The target is a mobilization protein from Bacteroidota, possibly a single domain of it.

Target sequence: MKKSATKVNLTRRVTVRFKPEEYHKIERLFKTTTKRKISEYIRSVLLEKPVTVYTRDQSMDEGMMVLRQLKKELSAIGNNYNQAVKKLHILDQFPELKWWVQHTENQRQLVLQKTEEINRSIHQLFDQWLRE

Starting minibinder sequence: DMKEILKELIEDAEKNIEITEKGIEKLSKINDEEAAKAVARLKETLTVYKTAKEAYEKYLEELE

Predicted complex (target, then binder):
């Protein structure tokens, strides 16, 4: 038995010259990827191998972080609003109902706004995932 | 994890729906103009919670 795999060395060298604007474009594209060397990037592209890009992965991580923060904010606002609604459950009288309506409207609007923000954020992240 | 966030949002929405429905039920028994205003506002909020929950459930189903 044995170890079957040996690393195949790269034994052929090719020298290619680019116009300055061509090289600038290649360098920009290379820097969006996880490749450590431009030669590895170039070889992967020429061999039609998958190349992982930072900006896509980083955007998804940032989107999830934003979504987590929005959920946390909605939970805090919702708890305050829910306490006001629960107060209605225990009222025997409602002489202060007009005050309740006025006092809770801002909190209600915040709940509606944050729910909309979360819906938009999820929609955007899901569209990114489905596009591959 | 998106599945985890969606499950948490669904659970929160279900809790909020229940609280809002109970508030509407109590206020609907009150014959008063301000109670009617409160019911209308709670019904609008309830619709938002239900619509959001349905959206979260659809996204979760597509991930499973």

All structures here are computed, so every effect on binding is a prediction and not a measurement.

The first candidate carries L27E, in the binder's first helix, where the leucine rests against target L88 and L97. The mutant's predicted target binding is greatly diminished. The model cannot place this binder with any confidence, so there are no new contacts to read. A likely cause is the cost of burying a carboxylate between hydrophobic side chains.

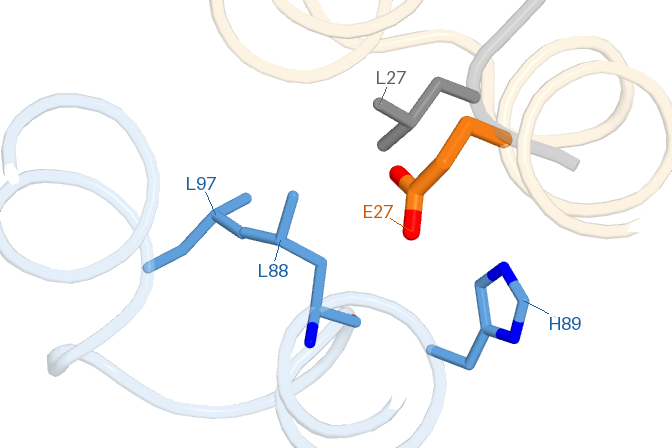
L27E near target L88, H89 and L97, with the old side chain in gray, the new one in orange and target residues in blue. In every panel, a dashed line is a polar contact in that particular model; only those that persist from model to model count as bonds in the text.

The neighboring substitution K26L replaces a lysine that lies against target H89 and hydrogen bonds to its backbone. With K26L in place, predicted binding falls. The leucine contacts target L88 instead, and although some contacts appear elsewhere, binder A38 loses target W100 and binder R41 loses its hydrogen bond to target V101. This position may prefer a polar side chain, able to meet exposed backbone.

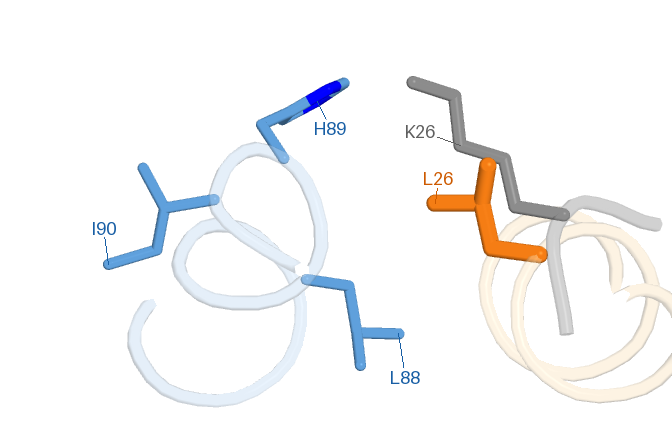
K26L beside target L88, H89 and I90.

R41W alters the second helix. The arginine forms a salt bridge with target E105, hydrogen bonds to the backbone of target V101 and lies along target R108 despite their like charges. The flag on R41W is a large predicted affinity loss. No reliable bound arrangement emerges. Tryptophan cannot pair with the glutamate, and its rigid ring may not fit where a flexible chain does.

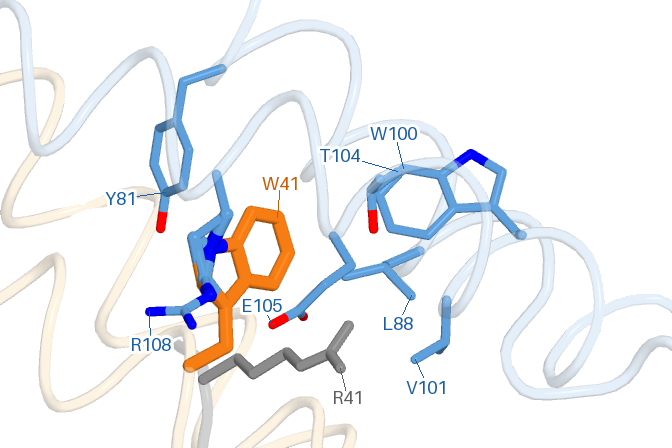
R41W among target W100, V101, E105 and R108.

E8G removes a first-helix glutamate that forms salt bridges with target R68 and K71. Modelled target binding is enhanced in this mutant, which becomes the current lead. The glycine only grazes target K71, binder E4 also loses its salt bridge to target R68, and binder T45 gains a hydrogen bond to target R108. These contacts do not readily explain the gain, but they suggest the salt bridges are dispensable.

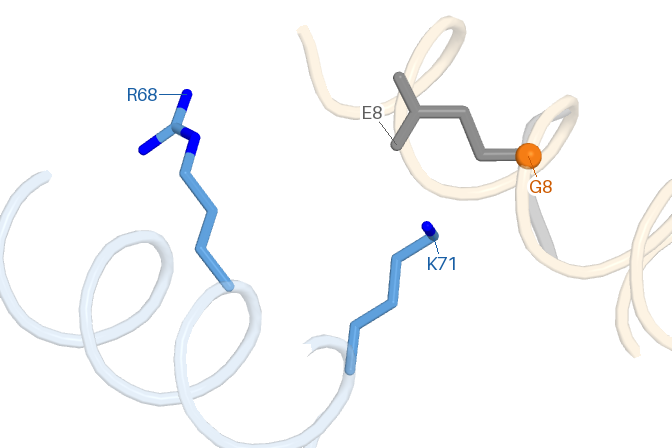
E8G opposite target R68 and K71.

The next candidate adds E34Y near the start of the second helix, where the glutamate touches target L97 and K98. With E34Y in place, predicted binding rises, and the substitution joins E8G in the current lead. The tyrosine keeps both partners and reaches target V101, which binder K37 now touches too. A ring probably covers this largely nonpolar surface better than a carboxylate does.

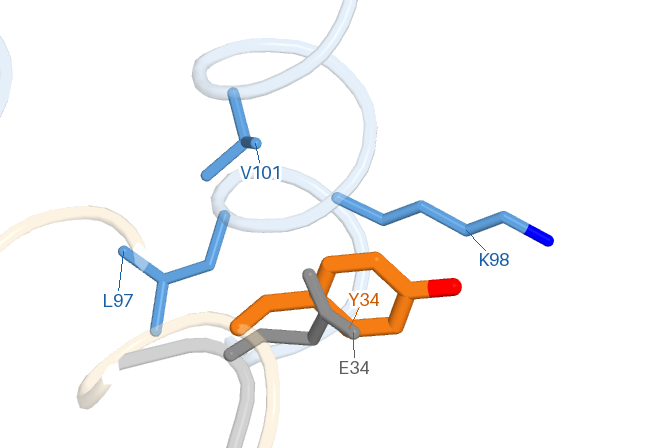
E34Y with target L97, K98 and V101.

V48A shortens a second-helix valine that sits against target L112 and T115. The model flags V48A as a probable no-op for affinity, and the current lead keeps its valine. Alanine makes only a glancing contact with target L112, so the valine's packing appears to contribute little.

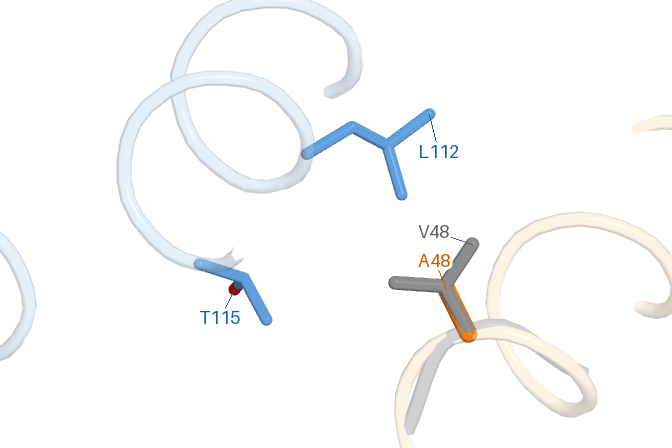
V48A facing target L112 and T115.

Toward the binder's C-terminus, Y59H replaces a tyrosine lying on target I122 and F126. The mutant's predicted binding is preserved, and the substitution is not kept. Histidine retains both contacts, although binder Y56 loses its hydrogen bond to target N119. The site does not seem to need a side chain as large as tyrosine.

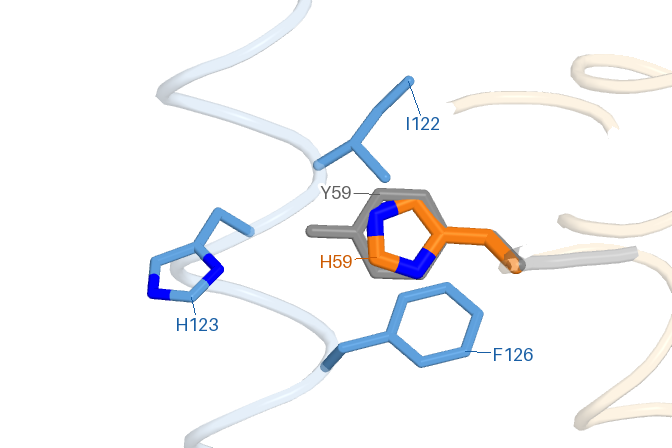
Y59H alongside target I122, H123 and F126.

Y49I exchanges the second-helix tyrosine that contacts target V111 for a branched aliphatic residue. With Y49I in place, modelled binding falls sharply. Isoleucine hardly reaches target V111. Despite new contacts elsewhere, binder L27 separates from target L97, and binder Y34 and K37 both leave target V101. The tyrosine's length and shape may help seat the whole binder, something hydrophobicity alone does not supply.

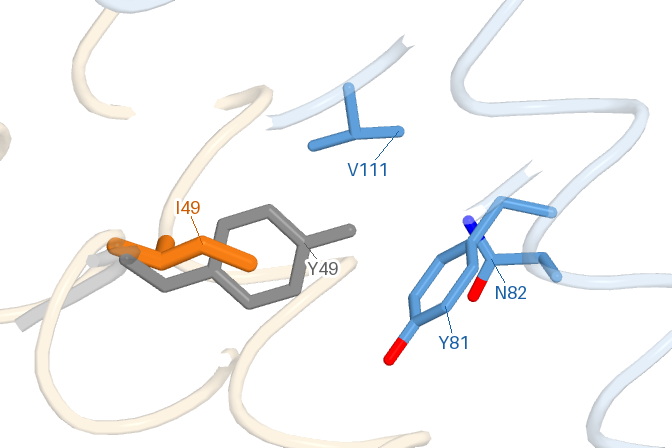
Y49I near target Y81, N82 and V111.

E62M changes a glutamate near the end of the second helix that just brushes target F126. The prediction for E62M is little change in affinity, so the current lead stands. Methionine does settle against the phenylalanine ring, but added packing at this edge of the interface apparently counts for little.

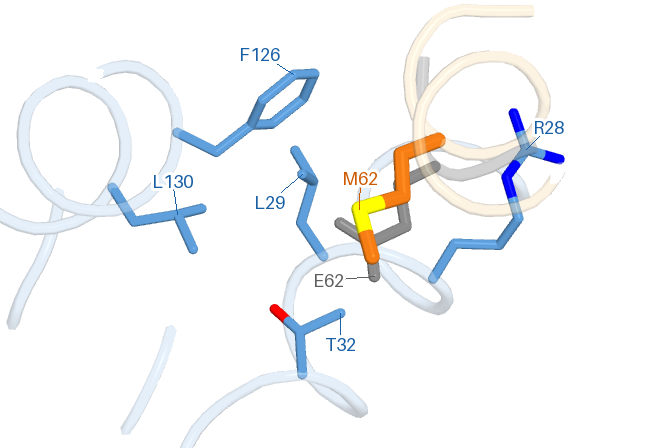
E62M with target residues including F126 and L130.

L42H puts a polar ring in place of a second-helix leucine that contacts target V85 and W100. Predicted target binding is strongly diminished in the mutant. The histidine turns to target Y81, touching it and hydrogen bonding to it, while binder I19 and K22 lose their hold on target H89. The new bond probably cannot repay the loss of a nonpolar side chain in a hydrophobic site.

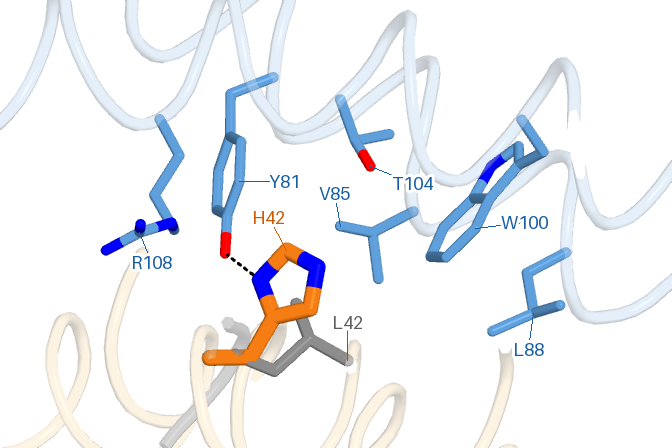
L42H among target Y81, V85, L88 and W100.

I19V trims a first-helix isoleucine that touches target N82, V85, K86 and H89 and makes a backbone hydrogen bond with that histidine. With I19V in place, computed binding stays level, and the current lead retains isoleucine. Valine gives up only the contact with target N82. Its similar branched shape seems sufficient for this patch.

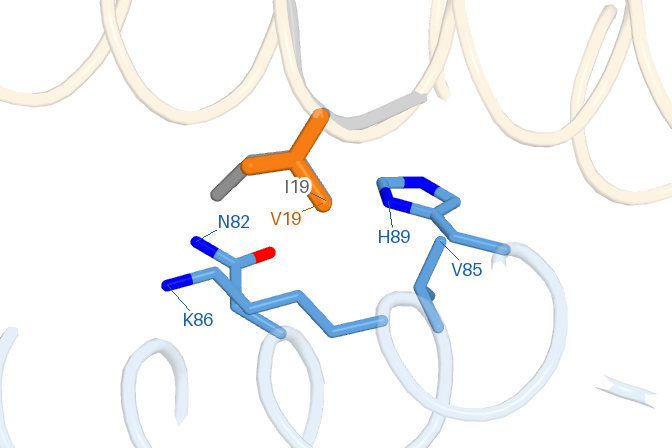
I19V against target N82, V85, K86 and H89.

K26N returns to the lysine that, in the current lead, simply rests on target H89. The model flags K26N as roughly neutral for affinity, and it is not carried forward. Asparagine hydrogen bonds to the backbone of target L88 and H89 and touches target L91. Taken with K26L, this suggests that polarity matters more here than charge or length.

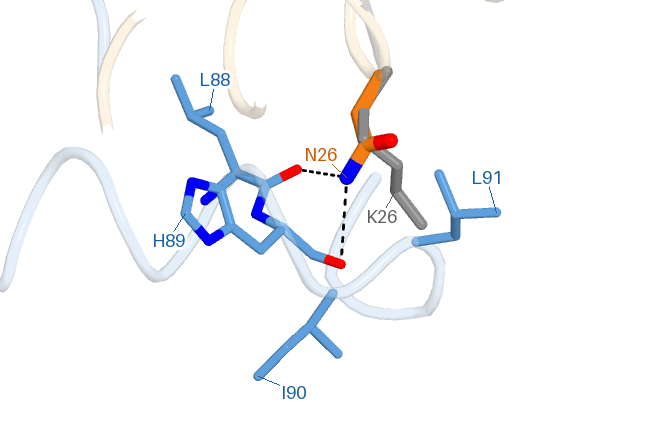
K26N beside target L88, H89 and L91.

One candidate combines N16S, I30L, A36K and A52S. In the first helix, binder N16 hydrogen bonds to target N82, and in the loop binder I30 contacts target F94. In the second helix, binder A36 has no lasting partner, and binder A52 skims target T115 and N119. The combined mutant's predicted binding is enhanced, and all four substitutions enter the current lead.

Binder S16 keeps the bond to target N82, binder L30 only grazes target L97, and binder K36 still has no lasting partner. Binder S52 gains a hydrogen bond to target N119, and binder D12 gains one to target S75. Small polar groups plausibly suit this polar stretch of the target, but the gain cannot be assigned to any one substitution.

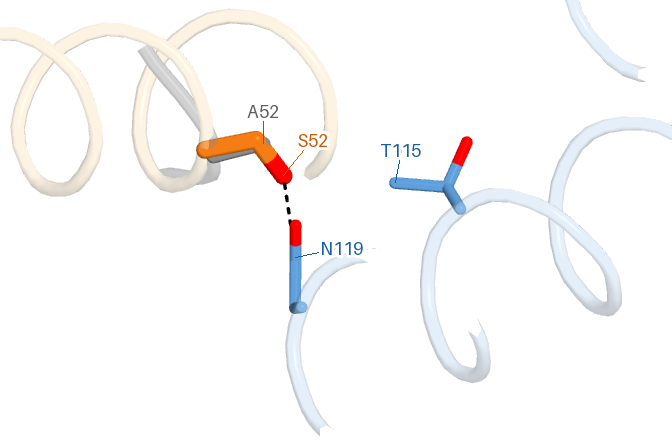
A52S opposite target T115 and N119.

R41K swaps one basic residue for another, at the arginine that pairs with target E105 and hydrogen bonds with target V101 and R108. With R41K in place, predicted binding holds steady, and arginine stays in the current lead. Lysine loses those hydrogen bonds but keeps the salt bridge and still lies along target R108. Set against R41W, this points to a flexible, positively charged chain as the useful feature.

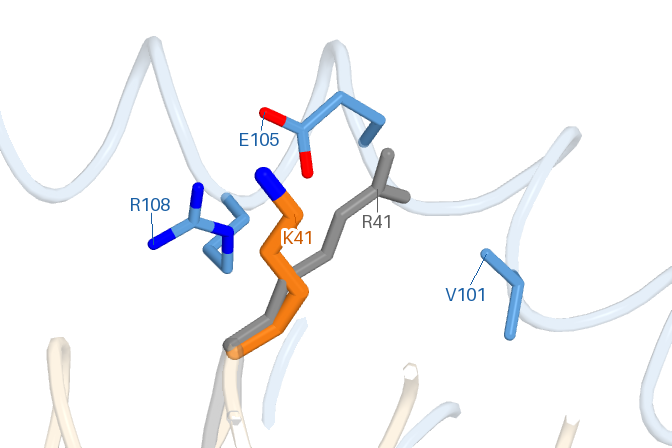
R41K with target V101, E105 and R108.

V48K puts a long, charged side chain in place of the valine on target L112 and T115. The flag on V48K is no appreciable change in predicted affinity, and it is not adopted. Lysine keeps both contacts and adds a salt bridge to target E116, which may be too exposed to solvent to contribute much. As with alanine, the position looks permissive.

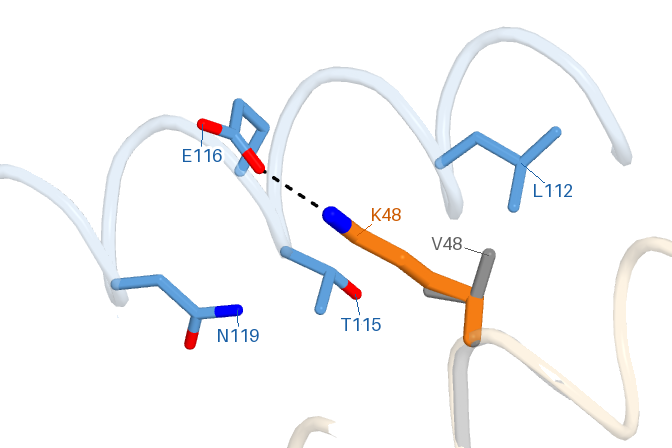
V48K near target L112, T115 and E116.

Another candidate brings together L9F, Y34E, L42S and L63E. In the current lead, binder L9 touches target K71 and I118, binder Y34 touches target L97 and K98, binder L42 touches target V85, and binder L63 touches target F126 and W129. This mutant's modelled binding is greatly diminished, and none of the substitutions is kept.

Binder F9 extends its contacts to target L74 and I122, but binder E34 loses target L97, binder S42 scarcely meets target Y81, and binder E63 loses target W129. Making these nonpolar contacts polar is a plausible cause, consistent with the earlier results at positions 34 and 42. The individual effects, including that of L9F, cannot be separated.

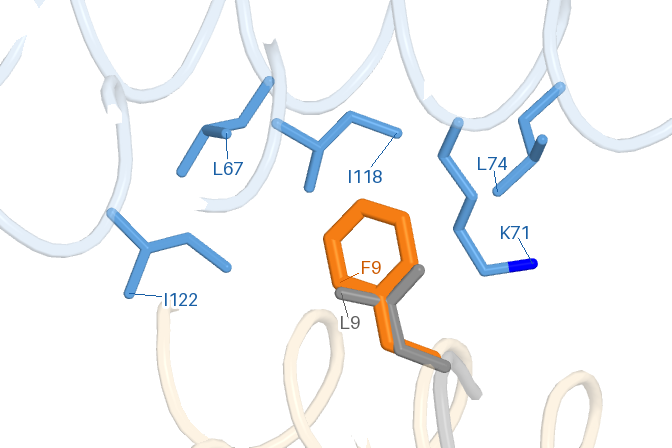
L9F among target L67, K71, L74, I118 and I122.

Y34H offers a smaller ring in place of the tyrosine on target L97 and K98. With Y34H in place, predicted binding stays level, and the current lead is unchanged. Histidine keeps both contacts. Since either ring fares well where glutamate does less well, a flat, mostly uncharged side chain is probably what suits this surface.

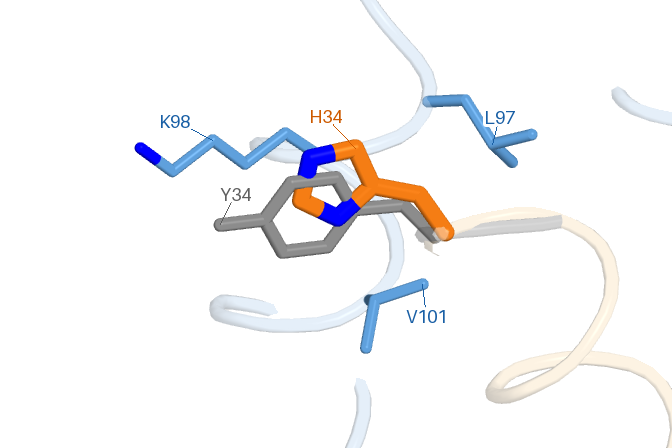
Y34H with target L97, K98 and V101.

Y59L removes the ring from a residue that now contacts target I122 and F126 and hydrogen bonds to target H123. The model flags Y59L as a likely no-op for affinity, and it is not kept. Leucine retains only the contact with target F126. Together with Y59H, this suggests that neither the hydroxyl nor the aromatic ring is essential.

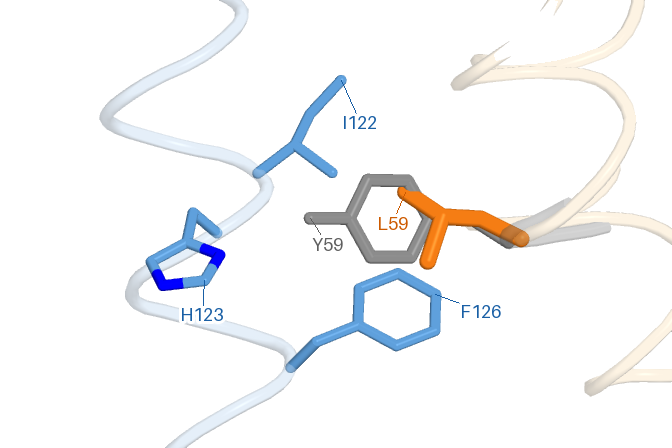
Y59L alongside target I122, H123 and F126.

The best design overall carries E8G, N16S, I30L, E34Y, A36K and A52S. It is predicted to bind far better than the starting design, and its interface is modelled with confidence.

Final sequence: DMKEILKGLIEDAEKSIEITEKGIEKLSKLNDEYAKKAVARLKETLTVYKTSKEAYEKYLEELE

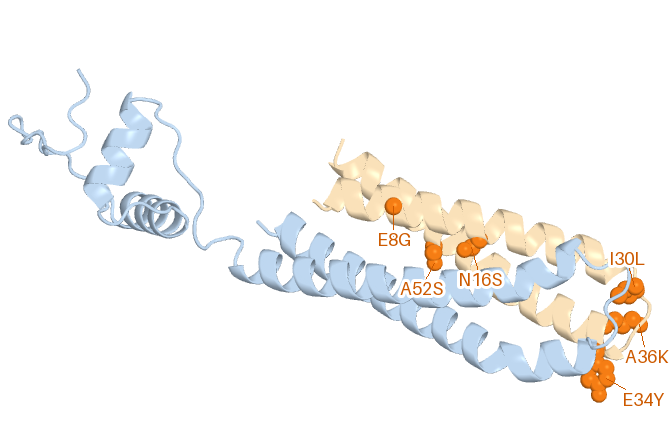
The final complex, with the target in pale blue, the binder in pale orange and side chains that differ from the start as orange spheres.

For this target, the predictions favor a binder that covers the hydrophobic surface around target V85, L88, L97, W100 and V111. That means leucine at binder positions 27 and 42, tyrosine at 49, tyrosine or histidine at 34, and isoleucine or valine at 19. Binder position 41 is best served by arginine or lysine facing target E105, and position 26 by a polar residue near target H89. Serines at binder 16 and 52 hydrogen bond to target N82 and N119, although their benefit is seen only as part of a group. Binder M2, L9, Y56 and L63 cover the other end of the interface, around target L67, I118, I122, F126 and W129, but none is tested alone.

Binder positions 48, 59 and 62 tolerate the changes tried, and extra contacts at 48 or 62 bring no predicted gain. Binder position 8 fares better as glycine than as a salt-bridging glutamate. The models disfavor a charge at binder position 27, a polar residue at 42, tryptophan at 41, isoleucine at 49 and leucine at 26.